Engineer: An isoleucine just after a pair of loop glycines marks this site on our target, a KfrA N-terminal DNA-binding domain-containing protein from Betaproteobacteria.

Target sequence: MLARLLRRLLGRQRPLPPASPEERARRLIAAIDAGGIPLNPIALNRLARELGLEVSRQARPEETVARIRALVARL

Starting minibinder: SWGEYNVYMLNMIKMLEKIERESPEMREEARKLRELLENLKEKKEFIPREDFREIAEVYREIVLKASHKVDKEAVEEAIKEYKSVMKLLDQ

Folding the sequences together gives this model.
Amino acid sequence: MLARLLRRLLGRQRPLPPASPEERARRLIAAIDAGGIPLNPIALNRLARELGLEVSRQARPEETVARIRALVARL
Amino acid sequence: SWGEYNVYMLNMIKMLEKIERESPEMREEARKLRELLENLKEKKEFIPREDFREIAEVYREIVLKASHKVDKEAVEEAIKEYKSVMKLLDQ
Repeated sequence: MLARLLRRLLGRQRPLPPASPEERARRLIAAIDAGGIPLNPIALNRLARELGLEVSRQARPEETVARIRALVARL
Repeated sequence: SWGEYNVYMLNMIKMLEKIERESPEMREEARKLRELLENLKEKKEFIPREDFREIAEVYREIVLKASHKVDKEAVEEAIKEYKSVMKLLDQ
């Protein structure tokens, strides 16, 4: 169980191609819609700031995702 | 809430560190899972719910196998937390 988990999760660490903040936002929203659990609030906040949002470090991740989703829907 | 998943992630790391110190039998397995969790926190923006479920299941087995070497209260709290996260994952 542990060995299979390690192979599966560590084997998926291939680097993604560089992408615009807008494309990374679309990928993030698609992953969340597929059931993904966001684990890295620092990366989330960085993406939001790259999109032009003002984000407090105390902001809840759910709020930040909702703001990104609204922004992406307008693209 | 996703904050609950992140708190559980941190709690698993802390308990695995305890198991690494206190259970020679489970030390290597606990280290491997802890290092995976730290890597996921550092390098991944998200994890699928089913992967999180499998992580929690592996963690539970390590805790149970280490249970005779770790204080009873810590084991009981870890199992209580596991049950709570599984309910959260089932929503």

Analyst: That is target Ile37. The binder spans its loop and the target's leucine-rich first helix. All structures and binding outcomes here are computer predictions, not measurements.

Engineer: Briefly, what does the binder mutation pair Glu45Phe+Ile47Asn do to binding?

Analyst: It impairs predicted binding. These loop residues originally pair backbones with target Leu39 and Ile37, and the variant has no reliable placement. Polar asparagine may be a poor substitute for isoleucine against target Leu39. The starting design remains our template, the best so far.

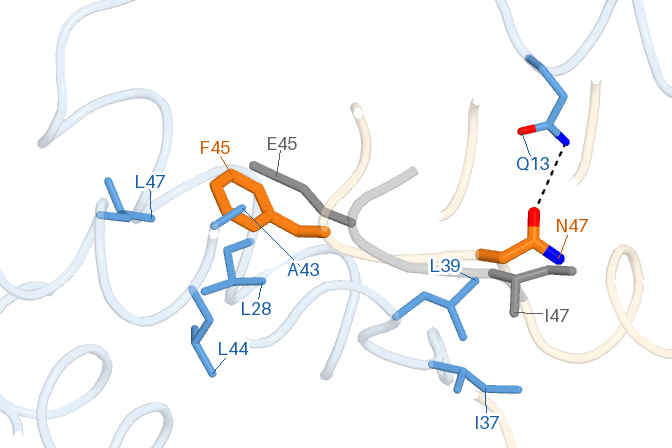
Glu45Phe+Ile47Asn near target Ile37 and Leu39, with old side chains gray, new ones orange and target residues blue. These views use one predicted model apiece and draw its polar contacts as dashes; only those that persist from model to model count as bonds in the text.

Engineer: Is Tyr5Met+Lys44Met a stronger or weaker binder than the template?

Analyst: Neither; it is predicted to bind equivalently. Binder Met5 covers target Ile37 as tyrosine does, and the lysine's hydrogen bond to the target Arg12 backbone seems dispensable. Ties leave the template unchanged.

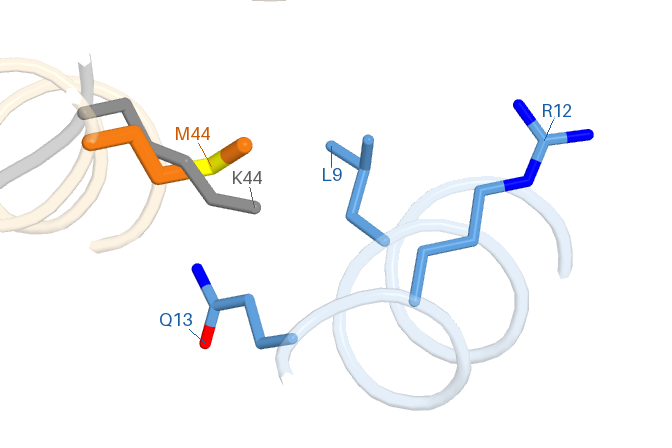
Lys44Met near target Arg12 and Gln13.

Engineer: Is Ser1Lys+Trp2Arg favourable or unfavourable?

Analyst: Unfavourable, in the prediction, with no dependable bound arrangement. Binder Ser1 hardly participates, but Trp2 nestles against target Ile32, Pro38, Pro61, Glu62 and Val65. That largely nonpolar patch probably suits a ring better than a charge.

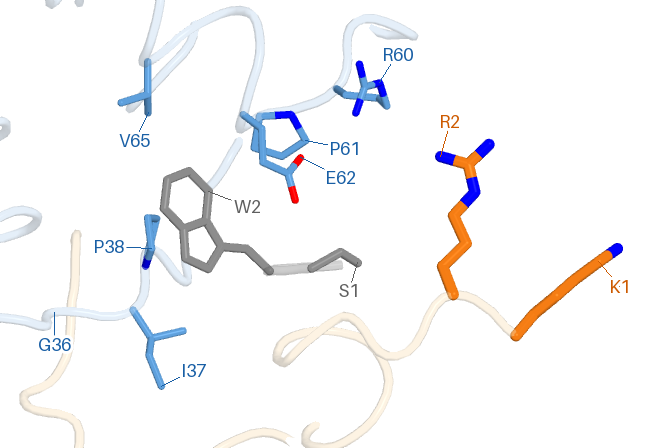
Ser1Lys+Trp2Arg laid onto the template's pose, near target Pro38, Pro61 and Glu62.

Engineer: How does Trp2Lys+Arg49Asp affect binding?

Analyst: It is expected to impair it, and the placement is again uncertain. The tryptophan ring goes, as does the arginine lying against target Gly35 and Ile37, so either loss could matter.

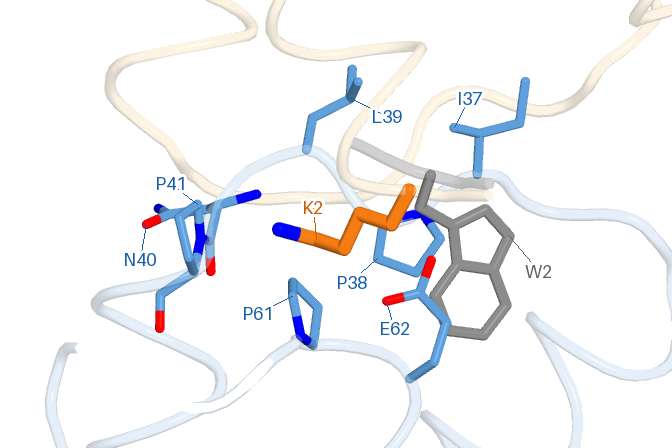
Trp2Lys laid onto the template's pose, near target Pro38 and Pro61.

Engineer: Is Asn6Phe+Lys44Val stronger or weaker?

Analyst: Neither, as modelled. Binder position 6 trades a hydrogen bond to the target Pro38 backbone and contact with Leu39 for packing on Pro41, perhaps an even exchange. The valine only grazes target Asn40.

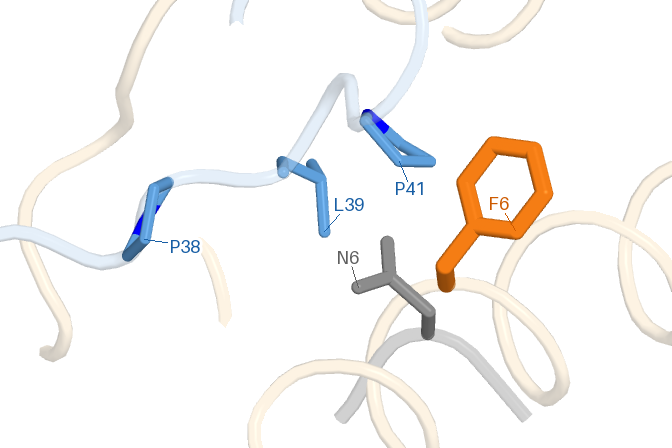
Asn6Phe near target Pro38, Leu39 and Pro41.

Engineer: Is Phe52Met+Glu54Asp+Val58Tyr favourable or unfavourable?

Analyst: It looks neutral in the prediction. Methionine still meets target Ile37, and tyrosine covers target Met1 and Leu2. The shorter aspartate keeps the salt bridge to target Arg8 but leaves Leu5, and some neighbouring packing disappears.

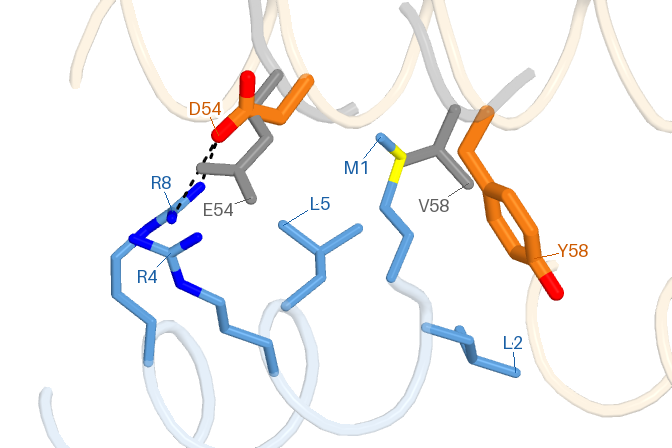
Glu54Asp+Val58Tyr near target Met1, Leu2, Leu5 and Arg8.

Engineer: What does Ser1Asp+Pro48Val do?

Analyst: It has no predicted effect. Binder Asp1 gains a backbone hydrogen bond to target Glu62, while replacing proline sacrifices only glancing contact with target Gly35 and Gly36.

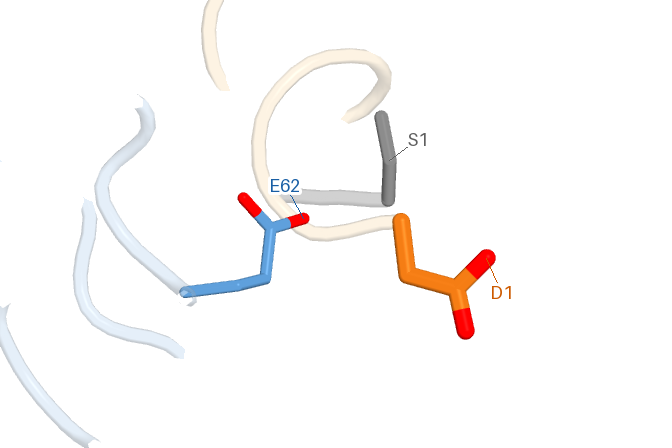
Ser1Asp near target Glu62.

Engineer: Which describes Lys43Ser+Phe46Pro, stronger or weaker?

Analyst: Far stronger, by prediction, and it becomes the template. Binder Phe46 reaches target Ala31 and Gly36; proline adds Leu28, Ile37 and Pro38. Its compact ring may fit closer and stiffen the loop. Binder Ser43 also gains a backbone hydrogen bond to target Asn40, so the credit cannot be separated. The gain comes despite binder Glu45 losing its backbone pairing.

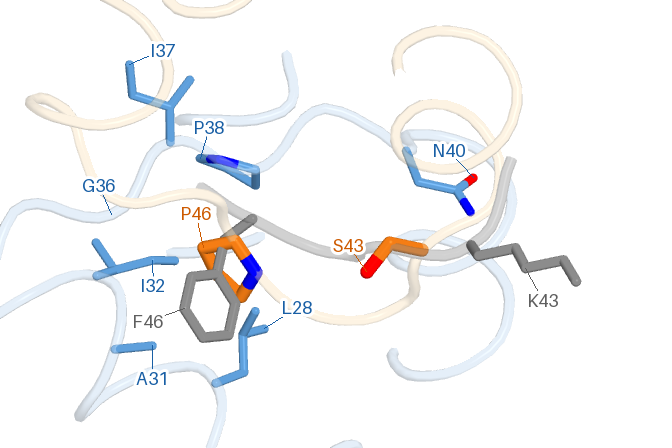
Lys43Ser+Phe46Pro near target Leu28, Ala31, Ile37, Pro38 and Asn40.

Engineer: Is Ser43Asn+Leu89Phe favourable or unfavourable?

Analyst: Unfavourable, as computed. The backbone bond to target Asn40 persists, and binder position 89 still only brushes target Ile37. The contacts do not explain the decline.

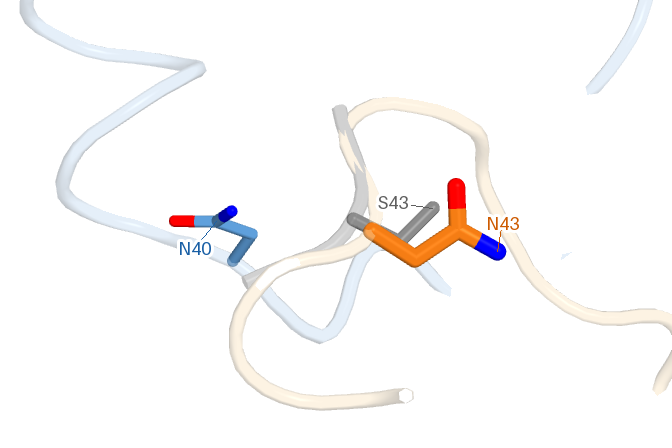
Ser43Asn near target Asn40.

Engineer: What happens to binding with Lys32Leu+Ile47Phe+Val58Phe?

Analyst: Predicted binding drops sharply. Binder Leu32 and Phe58 shift their contacts along the target's first helix. Binder Phe47 keeps its backbone bond to target Ile37 but stops packing there, and binder Phe52 loses target Ile37 and Leu39. The added rings may crowd the interface.

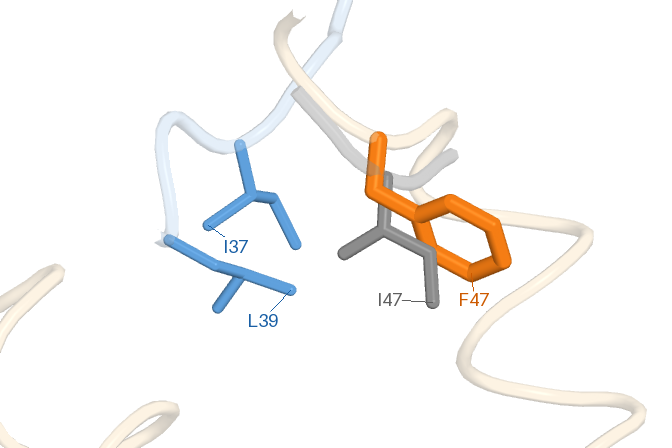
Ile47Phe near target Ile37 and Leu39.

Engineer: Is Trp2Tyr+Glu45Tyr+Arg49Gly stronger or weaker?

Analyst: Weaker, in the model. The smaller ring at binder position 2 misses target Ile32, and glycine exchanges packing on target Gly35 and Ile37 for a backbone bond. Binder Tyr45 reaches target Ala31, apparently without compensating.

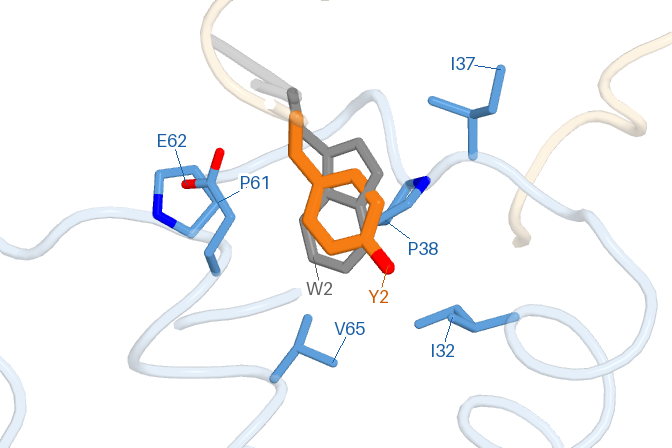
Trp2Tyr near target Ile32, Pro38 and Val65.

Engineer: Is Met9Ile+Pro46Trp favourable or unfavourable?

Analyst: Strongly unfavourable, by prediction. Tryptophan contacts only target Ala31 and Gly36, like the original phenylalanine, suggesting that shape matters more than size. Binder Ile9 also nearly loses target Leu39, and the Ser43 bond to target Asn40 disappears.

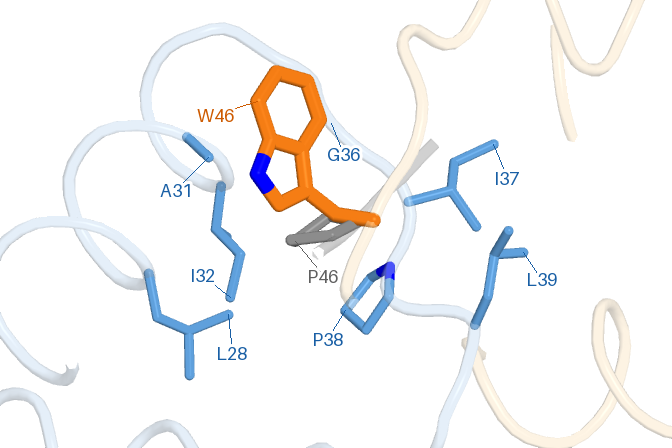
Pro46Trp near target Leu28, Ala31 and Gly36.

Engineer: How does Glu29Asp+Lys41Val+Ile47Leu affect binding?

Analyst: It improves predicted binding, and all three mutations join the template. Aspartate stays on target Leu2, valine gives up a backbone bond to target Asn40, and leucine keeps the backbone pairing with target Ile37 while packing only on Leu39. Binder Asn6 gains a hydrogen bond to the target Leu39 backbone. The loop may sit better, but the cause is unclear.

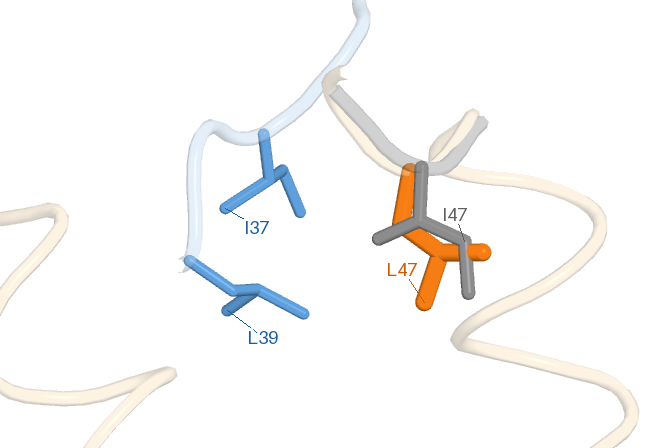
Ile47Leu near target Ile37 and Leu39.

Engineer: Is Trp2Phe+Glu45Lys+Glu77Lys stronger or weaker than that template?

Analyst: Neither; computed binding is similar. Phenylalanine loses target Ile32 and Ile37, perhaps offset by binder Lys45 bonding to the target Arg12 backbone and touching Leu16. Binder Lys77 makes no lasting target contact.

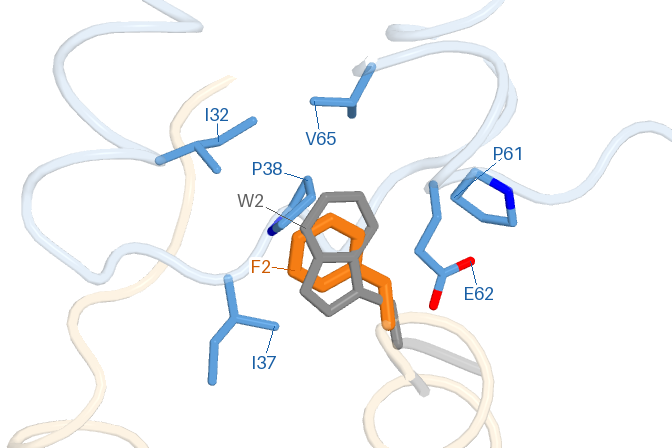
Trp2Phe near target Ile32, Ile37 and Pro38.

Engineer: Is Leu33Ile+Ser43His+Glu54Gln favourable or unfavourable?

Analyst: Unfavourable, as modelled. Isoleucine retains target Leu2 and histidine reaches target Arg12 and Gln13. Glutamine, however, leaves target Leu5 and reduces the Arg8 salt bridge to a hydrogen bond. The missing charge may matter, though binder Asn6 also loses its bond.

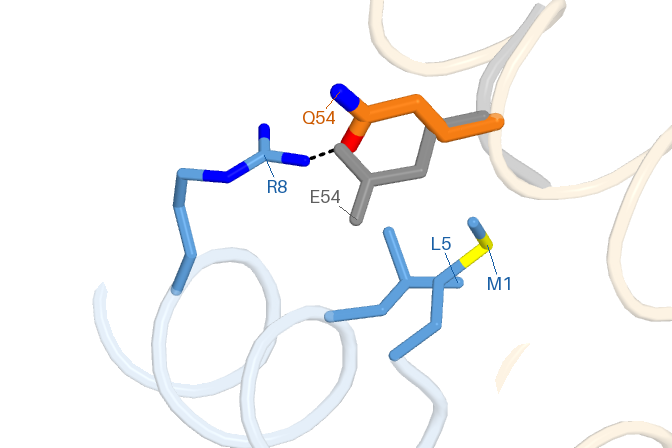
Glu54Gln near target Leu5 and Arg8.

Engineer: What does Trp2Phe+Glu45Lys alone do?

Analyst: It greatly impairs predicted binding, leaving no trustworthy placement. This pair is neutral alongside Glu77Lys, a difference the contacts cannot explain. Tolerance for losing the tryptophan's broad packing therefore looks fragile.

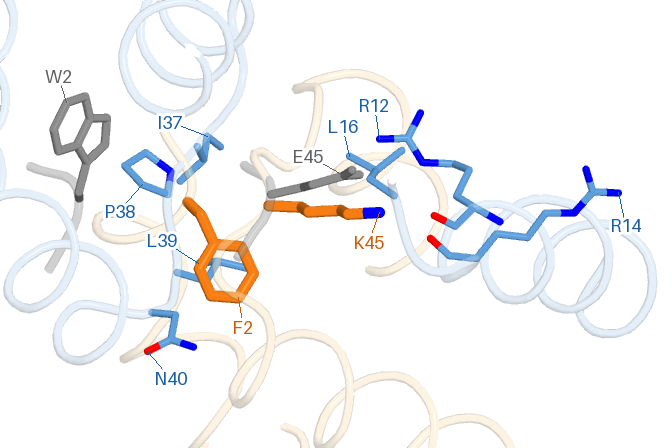
Trp2Phe+Glu45Lys laid onto the template's pose, near target Arg12, Leu16 and Pro38.

Engineer: Is Val41Leu+Leu47Tyr+Glu54Trp stronger or weaker?

Analyst: Far weaker, by prediction, although binder Leu41 gains a backbone bond to target Asn40. Tryptophan lies against target Leu5 and Arg8 but cannot form a salt bridge. Binder Tyr47 keeps its contacts, yet Phe52 again loses target Ile37, hinting that an aromatic at 47 displaces it.

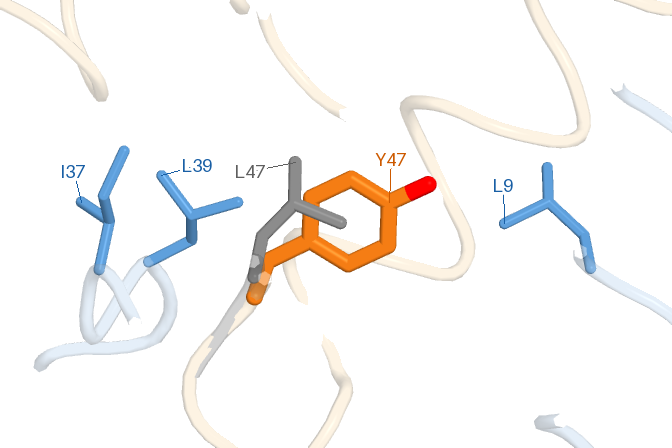
Leu47Tyr near target Leu9, Ile37 and Leu39.

Engineer: Is Asn39Ser+Leu47Ile favourable or unfavourable?

Analyst: Unfavourable, as computed. Serine gains a hydrogen bond to target Gln13 and isoleucine retains leucine's contacts, so neither shows an obvious fault. A preference for leucine would fit the earlier gain, but no step isolates it.

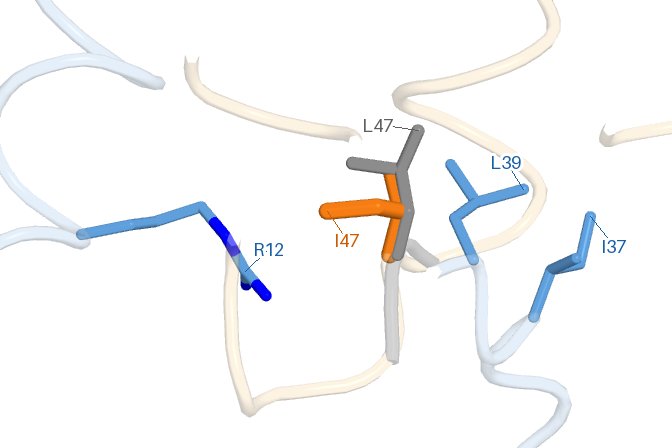
Leu47Ile near target Arg12, Ile37 and Leu39.

Engineer: Which design is best overall?

Analyst: The one carrying Glu29Asp+Lys41Val+Lys43Ser+Phe46Pro+Ile47Leu. It is predicted to bind far better than the start, with a confidently modelled interface.

Final sequence: SWGEYNVYMLNMIKMLEKIERESPEMREDARKLRELLENLVESKEPLPREDFREIAEVYREIVLKASHKVDKEAVEEAIKEYKSVMKLLDQ

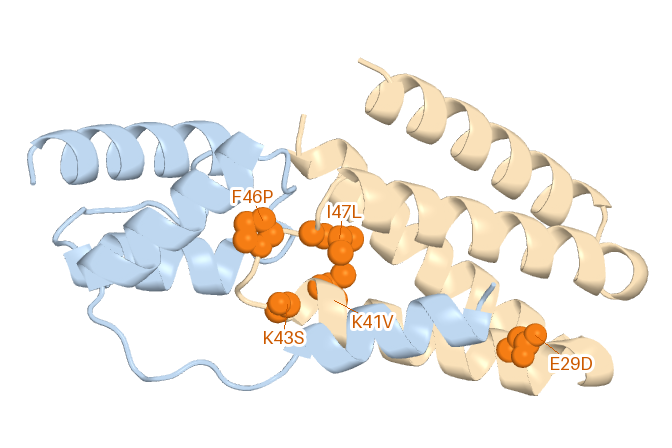
The final complex, with the target pale blue, the binder pale orange and changed side chains as orange spheres.

Engineer: What does this target want from a binder?

Analyst: The predictions favour a close nonpolar fit around its Ile37 loop. That means a broad ring at binder Trp2, compact Pro46, and aliphatic Leu47 with its backbone paired to the target's, supported by Tyr5, Met9 and Phe52. They also favour nonpolar binder residues at 33, 36, 55 and 58 against the target's helical leucines, and acids at 51 and 54 facing target Arg8.

Since the mutations come in groups, the warnings are inferences: in the binder, avoid positive charge or smaller rings at 2, bulky aromatics at 46 or 47, a polar side chain at 47, and losing the acid at 54.